Reading an antibody interface through its mutants

The target is an HTH merR-type domain-containing protein from Candidatus Roizmanbacteria: MSDKPKNQPSVSLDNLPDLMTIKEVSHLLRVSPLTIKRWGKKGKLPAIRINSRGDRRYKKEVILRLLGEEKKEE

The starting antibody Fv, numbered sequentially along each chain, is: VH: QVQLPESGPRLVKPSETLSLTCSVSGESINSLVSQWTWIRQHPGKGLEWIGNIHQDGDTNYSPSLKTRLTISIDTSKNQFYLRLNSATAADTAVYYCARMTIGIDSSYNLLNSLPVWGQGTTVTVSS VL: DIVMTQSPLSLPVTPGEPASISCRSSQSLLYSNGFTYHDWYLQKPGQSPQLLIYLVSKRASGVPDRFSGSGSGTYFTLKISRVEAEDVGVYYCMQKGVDSITFGQGTKVEIK

Modelled complex:
């Protein structure tokens, strides 16, 4: 039960990685990486640190929940 | 429904500062995924993006205006502002505020567009 | 910085006939995420601009299905399958970058 119709759009939120880099979030939202870092510092969009270097990752589910909490524009 | 009326002086003298207010109603300006936007339209010409501001004060400015431009926000008043220093006749235009919305429409498509615009205000820079 | 170039700049139309407007960007608008952030706006006489099409081909709420958008990369087209008198005005294409927005110069559509 995993077949998808071939006529679905080639572009989908489902195609995004489950853990997104700051660049991937920036390109999706069209928001600068500096702004995204500031959102993290203010607790608005938490980042996961995944190594000793402190590289940031963002859960796709958190990004989509954020987008879903904002009502679509009329 | 969301409304974005622009207000401020309609006549500005050269070398003075052009100052406008956008008053947001029907929605809180403190939205994380909105970019509060200024756009202008010169007489008989097309649309020119000026800049935007996020609810936390982060801005992006048009390179051609950056050195004279300040956009600011006051979330307690639900307003954002345009200040353009050292005005010249070339700044004569209709000024619009608009909301860039980043979100998901009812079909789960990404919305990242300018669906809400103010009515526009004409500012003339003249002696 | 990305330049958006529209053609034609003036488009006289006859009601009931199709119309087509093109928009070229100086750089590809296709990003690694697969999305293309390209919009169309209509400014009717005496009114503020209104969103018609986003993400190349998606109609905004309330936009009639006679409007359609298509394209990819650097070339985009807005089509009106059967022009109506209410469709007159200036049409703008737009790209949304991470830190900037660029509009095309506009296409004035008017009844001939």
């Amino acid at each position: 039960m995993s077949d998808k119709p071939k006529n679905q759009p080639s572009v989908s939120l489902d195609n995004l990685p489950d853990l997104m880099t700051i660049k991937e979030v920036s390109h999706l939202l069209r928001v600068s990486p500096l702004t995204i870092k500031r959102w993290g510092k203010k607790g608005k969009l938490p980042a996961i640190r995944i190594n000793s270097r402190g590289d940031r990752r963002y859960k796709k589910e958190v990004i989509l929940r954020l987008l879903g909490e904002e009502k679509k524009e009329e | 429904q969301v409304q974005l009326p622009e207000s401020g002086p309609r006549l500005v003298k050269p070398s003075e500062t052009l100052s406008l207010t956008c008053s947001v109603s029907g929605e809180s300006i403190n939205s994380l995924v909105s970019q509060w936007t200024w756009i202008r339209q010169h007489p008989g010409k097309g649309l020119e993006w000026i800049g935007n501001i996020h609810q936390d004060g982060d801005t992006n400015y048009s390179p051609s205006l950056k050195t004279r431009l300040t956009i600011s926000i006051d979330t307690s008043k639900n307003q954002f502002y345009l200040r353009l220093n050292s005005a010249t006749a070339a700044d004569t235009a209709v000024y619009y505020c608009a909301r860039m919305t980043i979100g998901i429409d009812s079909s789960y498509n990404l919305l990242n567009s300018l669906p809400v615009w103010g009515q526009g205000t004409t500012v003339t820079v003249s002696s | 910085d990305i330049v958006m170039t529209q053609s034609p700049l003036s488009l006289p139309v006859t009601p009931g006939e199709p119309a087509s407007i093109s928009c070229r960007s100086s750089q590809s608008l296709l990003y690694s995420n697969g999305f293309t952030y390209h919009d169309w706006y209509l400014q009717k006489p005496g009114q503020s601009p209104q969103l018609l099409i986003y993400l190349v081909s998606k109609r905004a709420s309330g936009v009639p299905d006679r409007f359609s958008g298509s394209g990819s990369g650097t070339y985009f087209t807005l089509k009106i399958s059967r022009v109506e008198a209410e469709d007159v005005g200036v049409y703008y294409c737009m790209q949304k970058g991470v830190d900037s927005i660029t509009f095309g110069q506009g296409t004035k559509v008017e009844i001939k």

Every structure and binding outcome here is a prediction from a modelled interface, not a measurement.

Does heavy Y108->R hold the target more tightly? The prediction is yes. The tyrosine in CDR-H3 only grazes target L13, whereas arginine forms a salt bridge with target D14. Pairing opposite charges probably explains the gain, and this mutant becomes the parent.

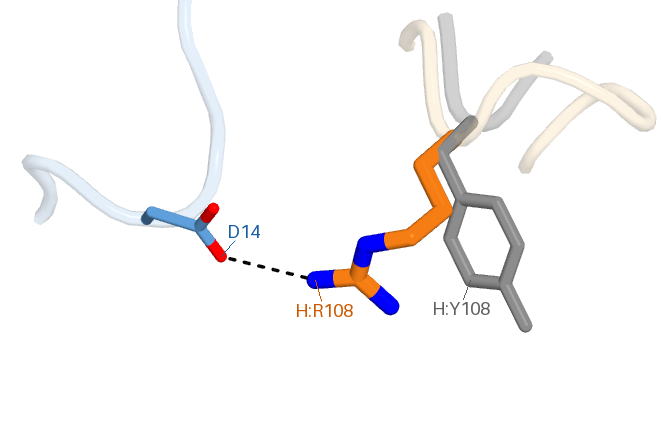
Heavy Y108->R beside target D14, with the old side chain gray, the new one orange and the target blue. Dashes in these pictures mark polar contacts in a single prediction; the text goes by what most predictions agree on, which may be fewer bonds.

Suppose someone claims that heavy L32->I/V33->R, in CDR-H1, binds better. Do you agree? The model does. Isoleucine keeps leucine's packing against target W39 and K44 and adds L66, while arginine trades valine's contacts with L66 and E70 for L67. The pose shifts: heavy I104 gains a backbone hydrogen bond with target L67, and heavy R108 also reaches target E69. Neither replacement can take sole credit, and both are carried forward.

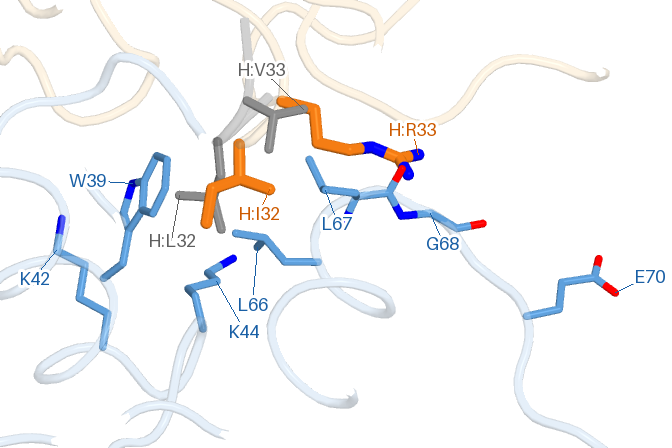
Heavy L32->I/V33->R near target W39, K44, L66 and L67.

Would heavy N112->V with light Y37->D disrupt binding? Yes, it is predicted to weaken. The asparagine hydrogen-bonds to the backbone of target L29, and the tyrosine to that of H27 and L28. Both replacements give up those bonds, and the pose moves. The aspartate's new salt bridge with target R30 apparently cannot compensate.

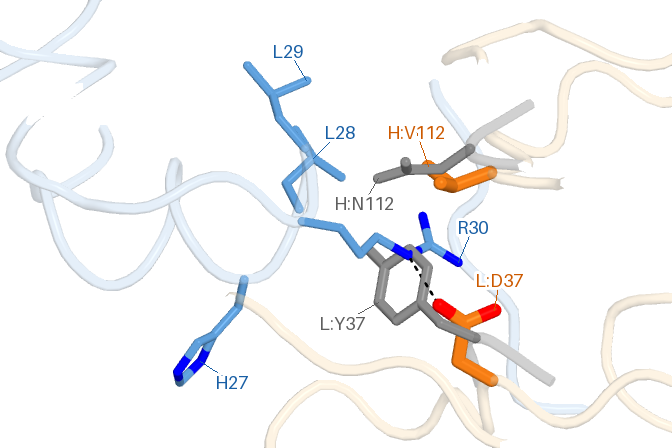
Light Y37->D and heavy N112->V around target H27, L28, L29 and R30.

Does heavy G103->S with light N33->R tighten the hold? Seemingly not; the modelled grip loosens. Light R33 reaches target P17 and pairs with E24, where asparagine only skimmed H27 and L28. Serine makes no steady contact, however, and the shifted pose loses the backbone bond from heavy I104 to target L67, which may outweigh the new pairing.

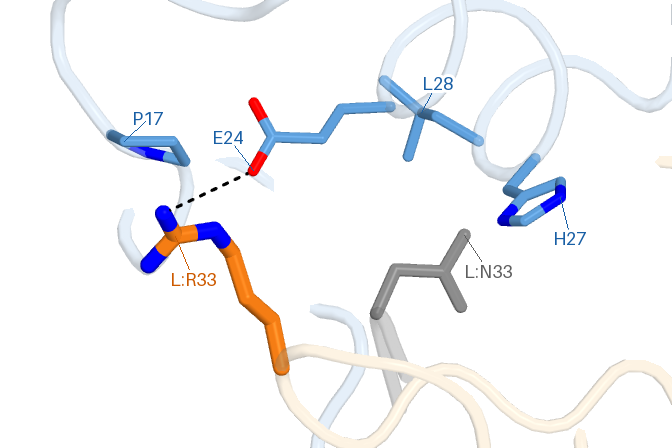
Light N33->R near target P17, E24, H27 and L28.

Would you agree that heavy I102->T/R108->E improves on the parent? The prediction disagrees: it is far worse, with no reliable pose to inspect. Threonine puts a polar group where isoleucine lay against target L29 and L67, and glutamate reverses the charge that paired with target D14 and E69. Either could be responsible.

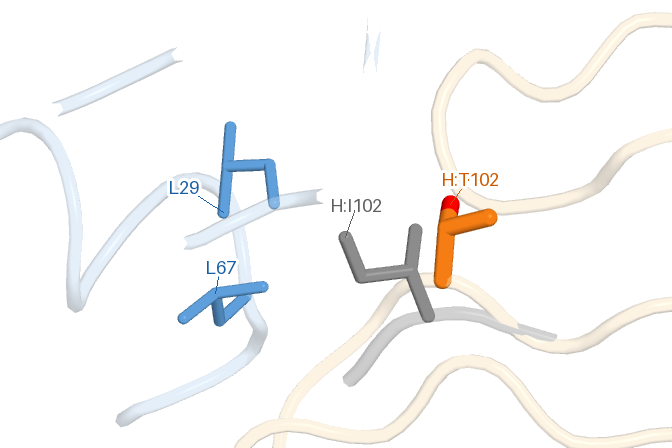
Heavy I102->T laid onto the parent's pose, near target L29 and L67.

Would heavy I104->Y with light G97->D disturb binding? Yes, severely, according to the model. Tyrosine still touches target L13 and L67, but loses isoleucine's contact with E69 and its backbone bond to L67. The aspartate forms a salt bridge with target R30, which glycine only brushed. The ring may fit poorly, though the aspartate could share the blame.

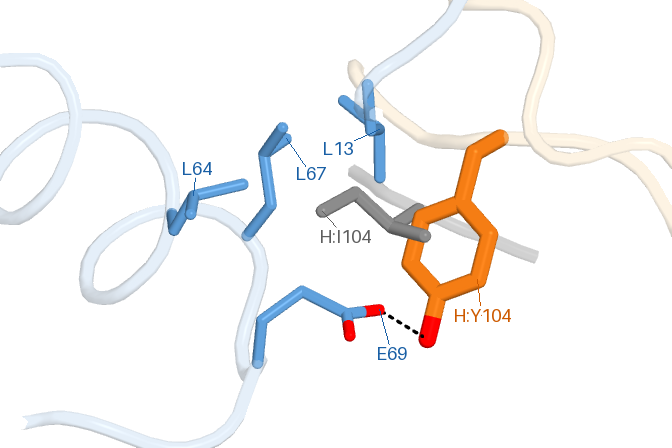
Heavy I104->Y among target L13, L64, L67 and E69.

Does heavy G103->L strengthen the grip? No, it is predicted to be far weaker. Glycine lightly touches target L67, and leucine finds no steady partner. Neighboring heavy I104 loses its backbone bond, and light Y37 loses contacts with target H27 and L28, so the harm looks indirect.

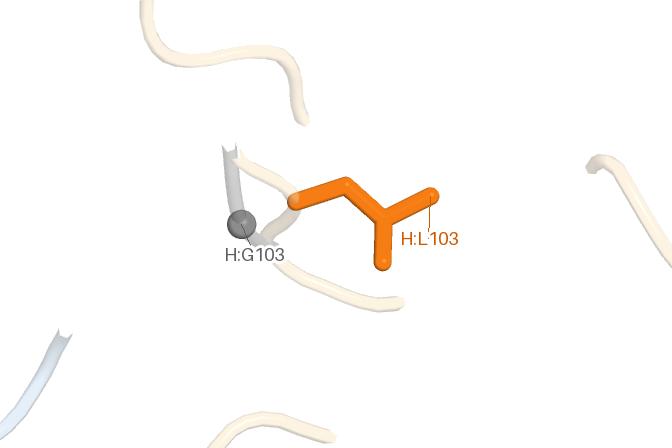
Heavy G103->L, with the old binder laid onto the new pose.

Is it fair to call light Y31->F/K96->R a better binder? No, the two designs are predicted to be about equal. Phenylalanine loses tyrosine's hydrogen bond to target R30 but still packs against it, and arginine preserves lysine's contacts with that residue. The hydroxyl seems dispensable here, and the parent stays.

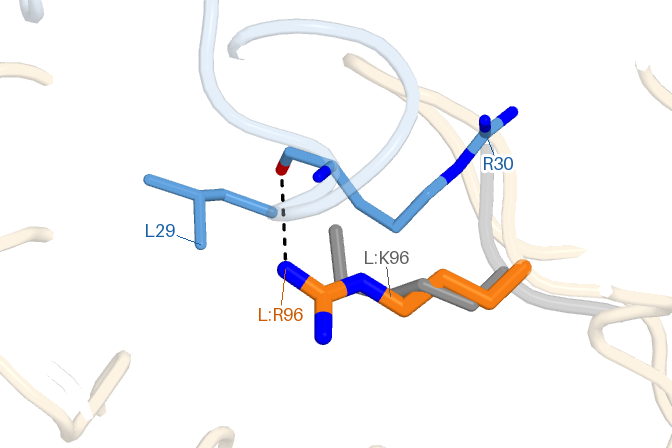
Light K96->R beside target L29 and R30.

Would light G34->M/K96->D interfere with binding? Yes, computed binding declines. Glycine hardly meets target V11, while methionine packs against L16, E24 and H27. Aspartate exchanges lysine's packing and backbone hydrogen bonds at target R30 for a salt bridge, and heavy N112 loses its bond to target L29. Those losses plausibly outweigh the additions.

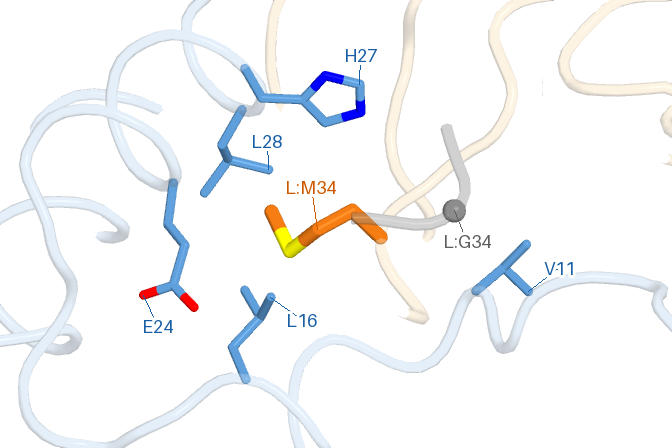
Light G34->M near target V11, L16, E24, H27 and L28.

Does heavy I32->F/G103->W hold on more firmly? Seemingly not; the predicted hold slackens. Phenylalanine keeps target W39 and L66 but drops K44. Tryptophan, for all its size, only brushes target L67 as glycine did, and heavy L110 loses its packing there. We cannot tell which ring costs more.

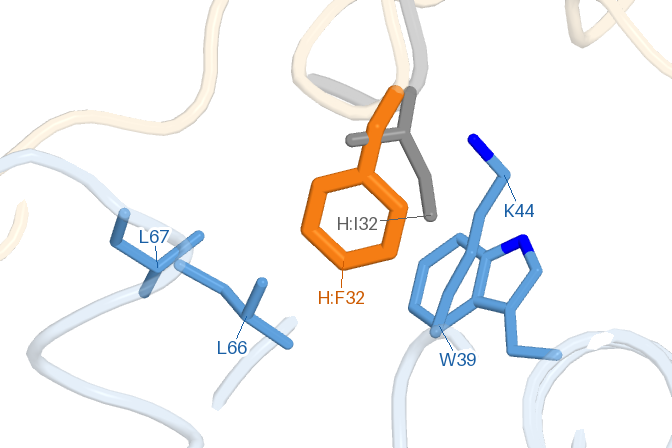
Heavy I32->F near target W39, K44, L66 and L67.

Would you accept that heavy G103->R binds better? The model finds it about equal. Arginine keeps glycine's faint touch on target L67 and skims E69 without forming a salt bridge. Size alone therefore cannot explain the leucine result, and the contacts do not settle why arginine is tolerated.

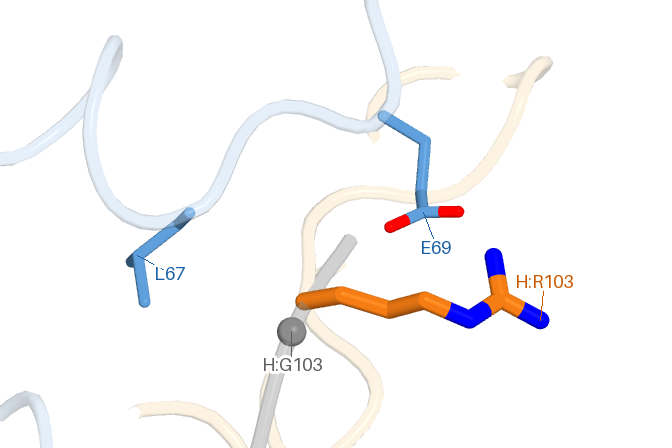
Heavy G103->R beside target L67 and E69.

Would heavy R108->K with light K96->Y upset binding? Yes, the prediction is worse. Lysine keeps the positive charge but loses both salt bridges, to target D14 and E69, and merely grazes L13. Tyrosine stays against target R30 but drops a hydrogen bond to its backbone. Arginine's reach and broad charged tip may matter, although the replacements are not separated.

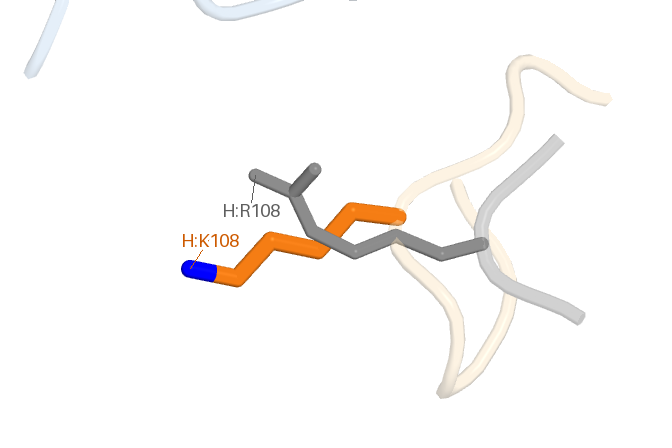
Heavy R108->K, with the old binder laid onto the new pose.

Does heavy I32->V grip more tightly? Seemingly not; the modelled grip stays similar. Valine is one carbon smaller yet packs against the same target W39, K44 and L66. Either branched side chain appears sufficient, and the parent keeps isoleucine.

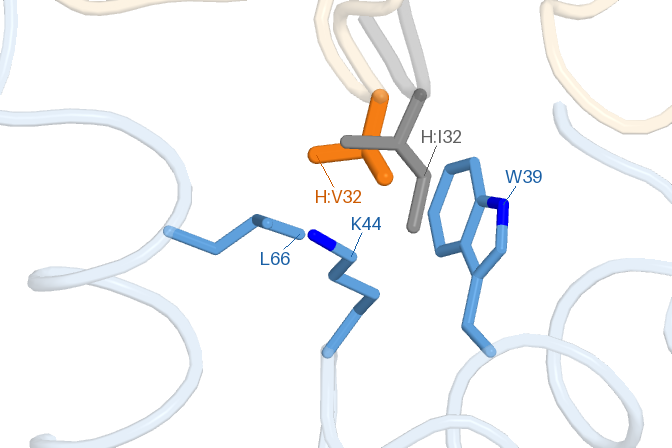
Heavy I32->V against target W39, K44 and L66.

Someone proposes that light Y31->E/G97->P beats the parent. Do you agree? The model agrees that it binds better. Glutamate keeps tyrosine's packing on target R30 and turns its hydrogen bond into a salt bridge. Proline, like glycine, scarcely touches R30, but may stiffen CDR-L3, where light D99 gains hydrogen bonds to the backbone of target R30 and S32. A few contacts go, including the bond from light K96 to the R30 backbone. The credit belongs to the pair, and both enter the parent.

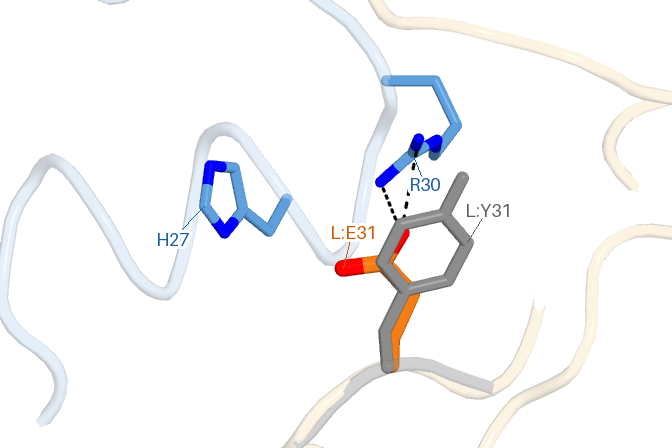
Light Y31->E near target H27 and R30.

Would heavy G103->P disrupt binding? Yes, it is predicted to be far worse, and no trustworthy pose emerges. Glycine offers little direct contact with target L67, so the likelier problem is that proline restricts the CDR-H3 backbone between heavy I102 and I104, both of which pack against the target.

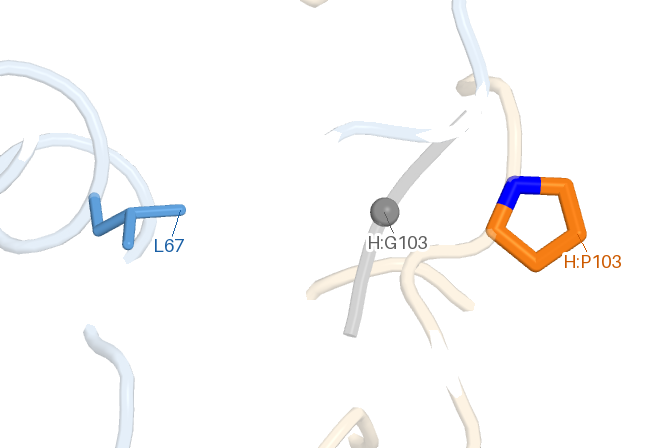
Heavy G103->P near target L67.

Does heavy H54->L with light Y37->F secure a tighter hold? Seemingly not; the computed hold weakens. In CDR-H2, leucine packs against target W39, which histidine only brushed. Phenylalanine keeps target R30 but loses the packing on L28 and, lacking a hydroxyl, the bonds to the H27 and L28 backbone. Both mutants that replace light Y37 fare worse, suggesting that the tyrosine matters, though neither isolates it.

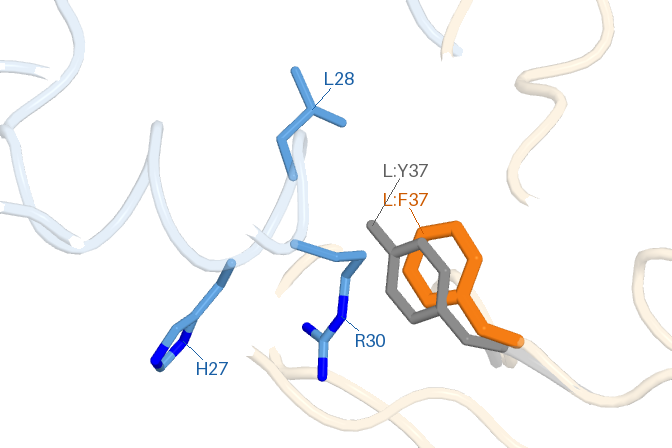
Light Y37->F beside target H27, L28 and R30.

The best design thus carries heavy L32->I/V33->R/Y108->R and light Y31->E/G97->P. It is predicted to bind far better than the start, with moderate confidence in its interface: VH: QVQLPESGPRLVKPSETLSLTCSVSGESINSIRSQWTWIRQHPGKGLEWIGNIHQDGDTNYSPSLKTRLTISIDTSKNQFYLRLNSATAADTAVYYCARMTIGIDSSRNLLNSLPVWGQGTTVTVSS VL: DIVMTQSPLSLPVTPGEPASISCRSSQSLLESNGFTYHDWYLQKPGQSPQLLIYLVSKRASGVPDRFSGSGSGTYFTLKISRVEAEDVGVYYCMQKPVDSITFGQGTKVEIK

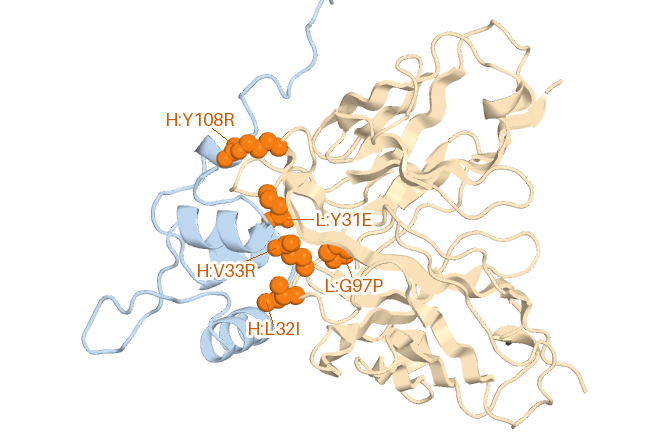
The final complex, with the target pale blue, the binder pale orange and the changed side chains as orange spheres.

So what does this target want? The predictions favor nonpolar packing on its hydrophobic surface: isoleucine or valine at heavy 32 against target W39 and L66, and isoleucines at heavy 102 and 104 against target L29, L13 and L67. Heavy R33 and L110 also cover target L67, while light F35 meets target V11, L13 and L28.

Around that surface, they favor arginine at heavy 108 for target D14 and E69, with heavy D56 and D58 facing target R38. Target R30 suits glutamate at light 31, accompanied by proline at light 97, and lysine or arginine at light 96. Light Y37, light D99 and heavy N112 supply hydrogen bonds to the nearby target backbone.

The predictions discourage leucine or proline at heavy 103, where glycine or arginine serves, and, less certainly, aromatic rings at heavy 32 and 104. Nor is a salt bridge enough on its own: aspartates at light 37, 96 and 97 all reach target R30, yet each belongs to a mutant predicted to bind worse. New contacts seem to help most when the existing packing and backbone bonds largely survive.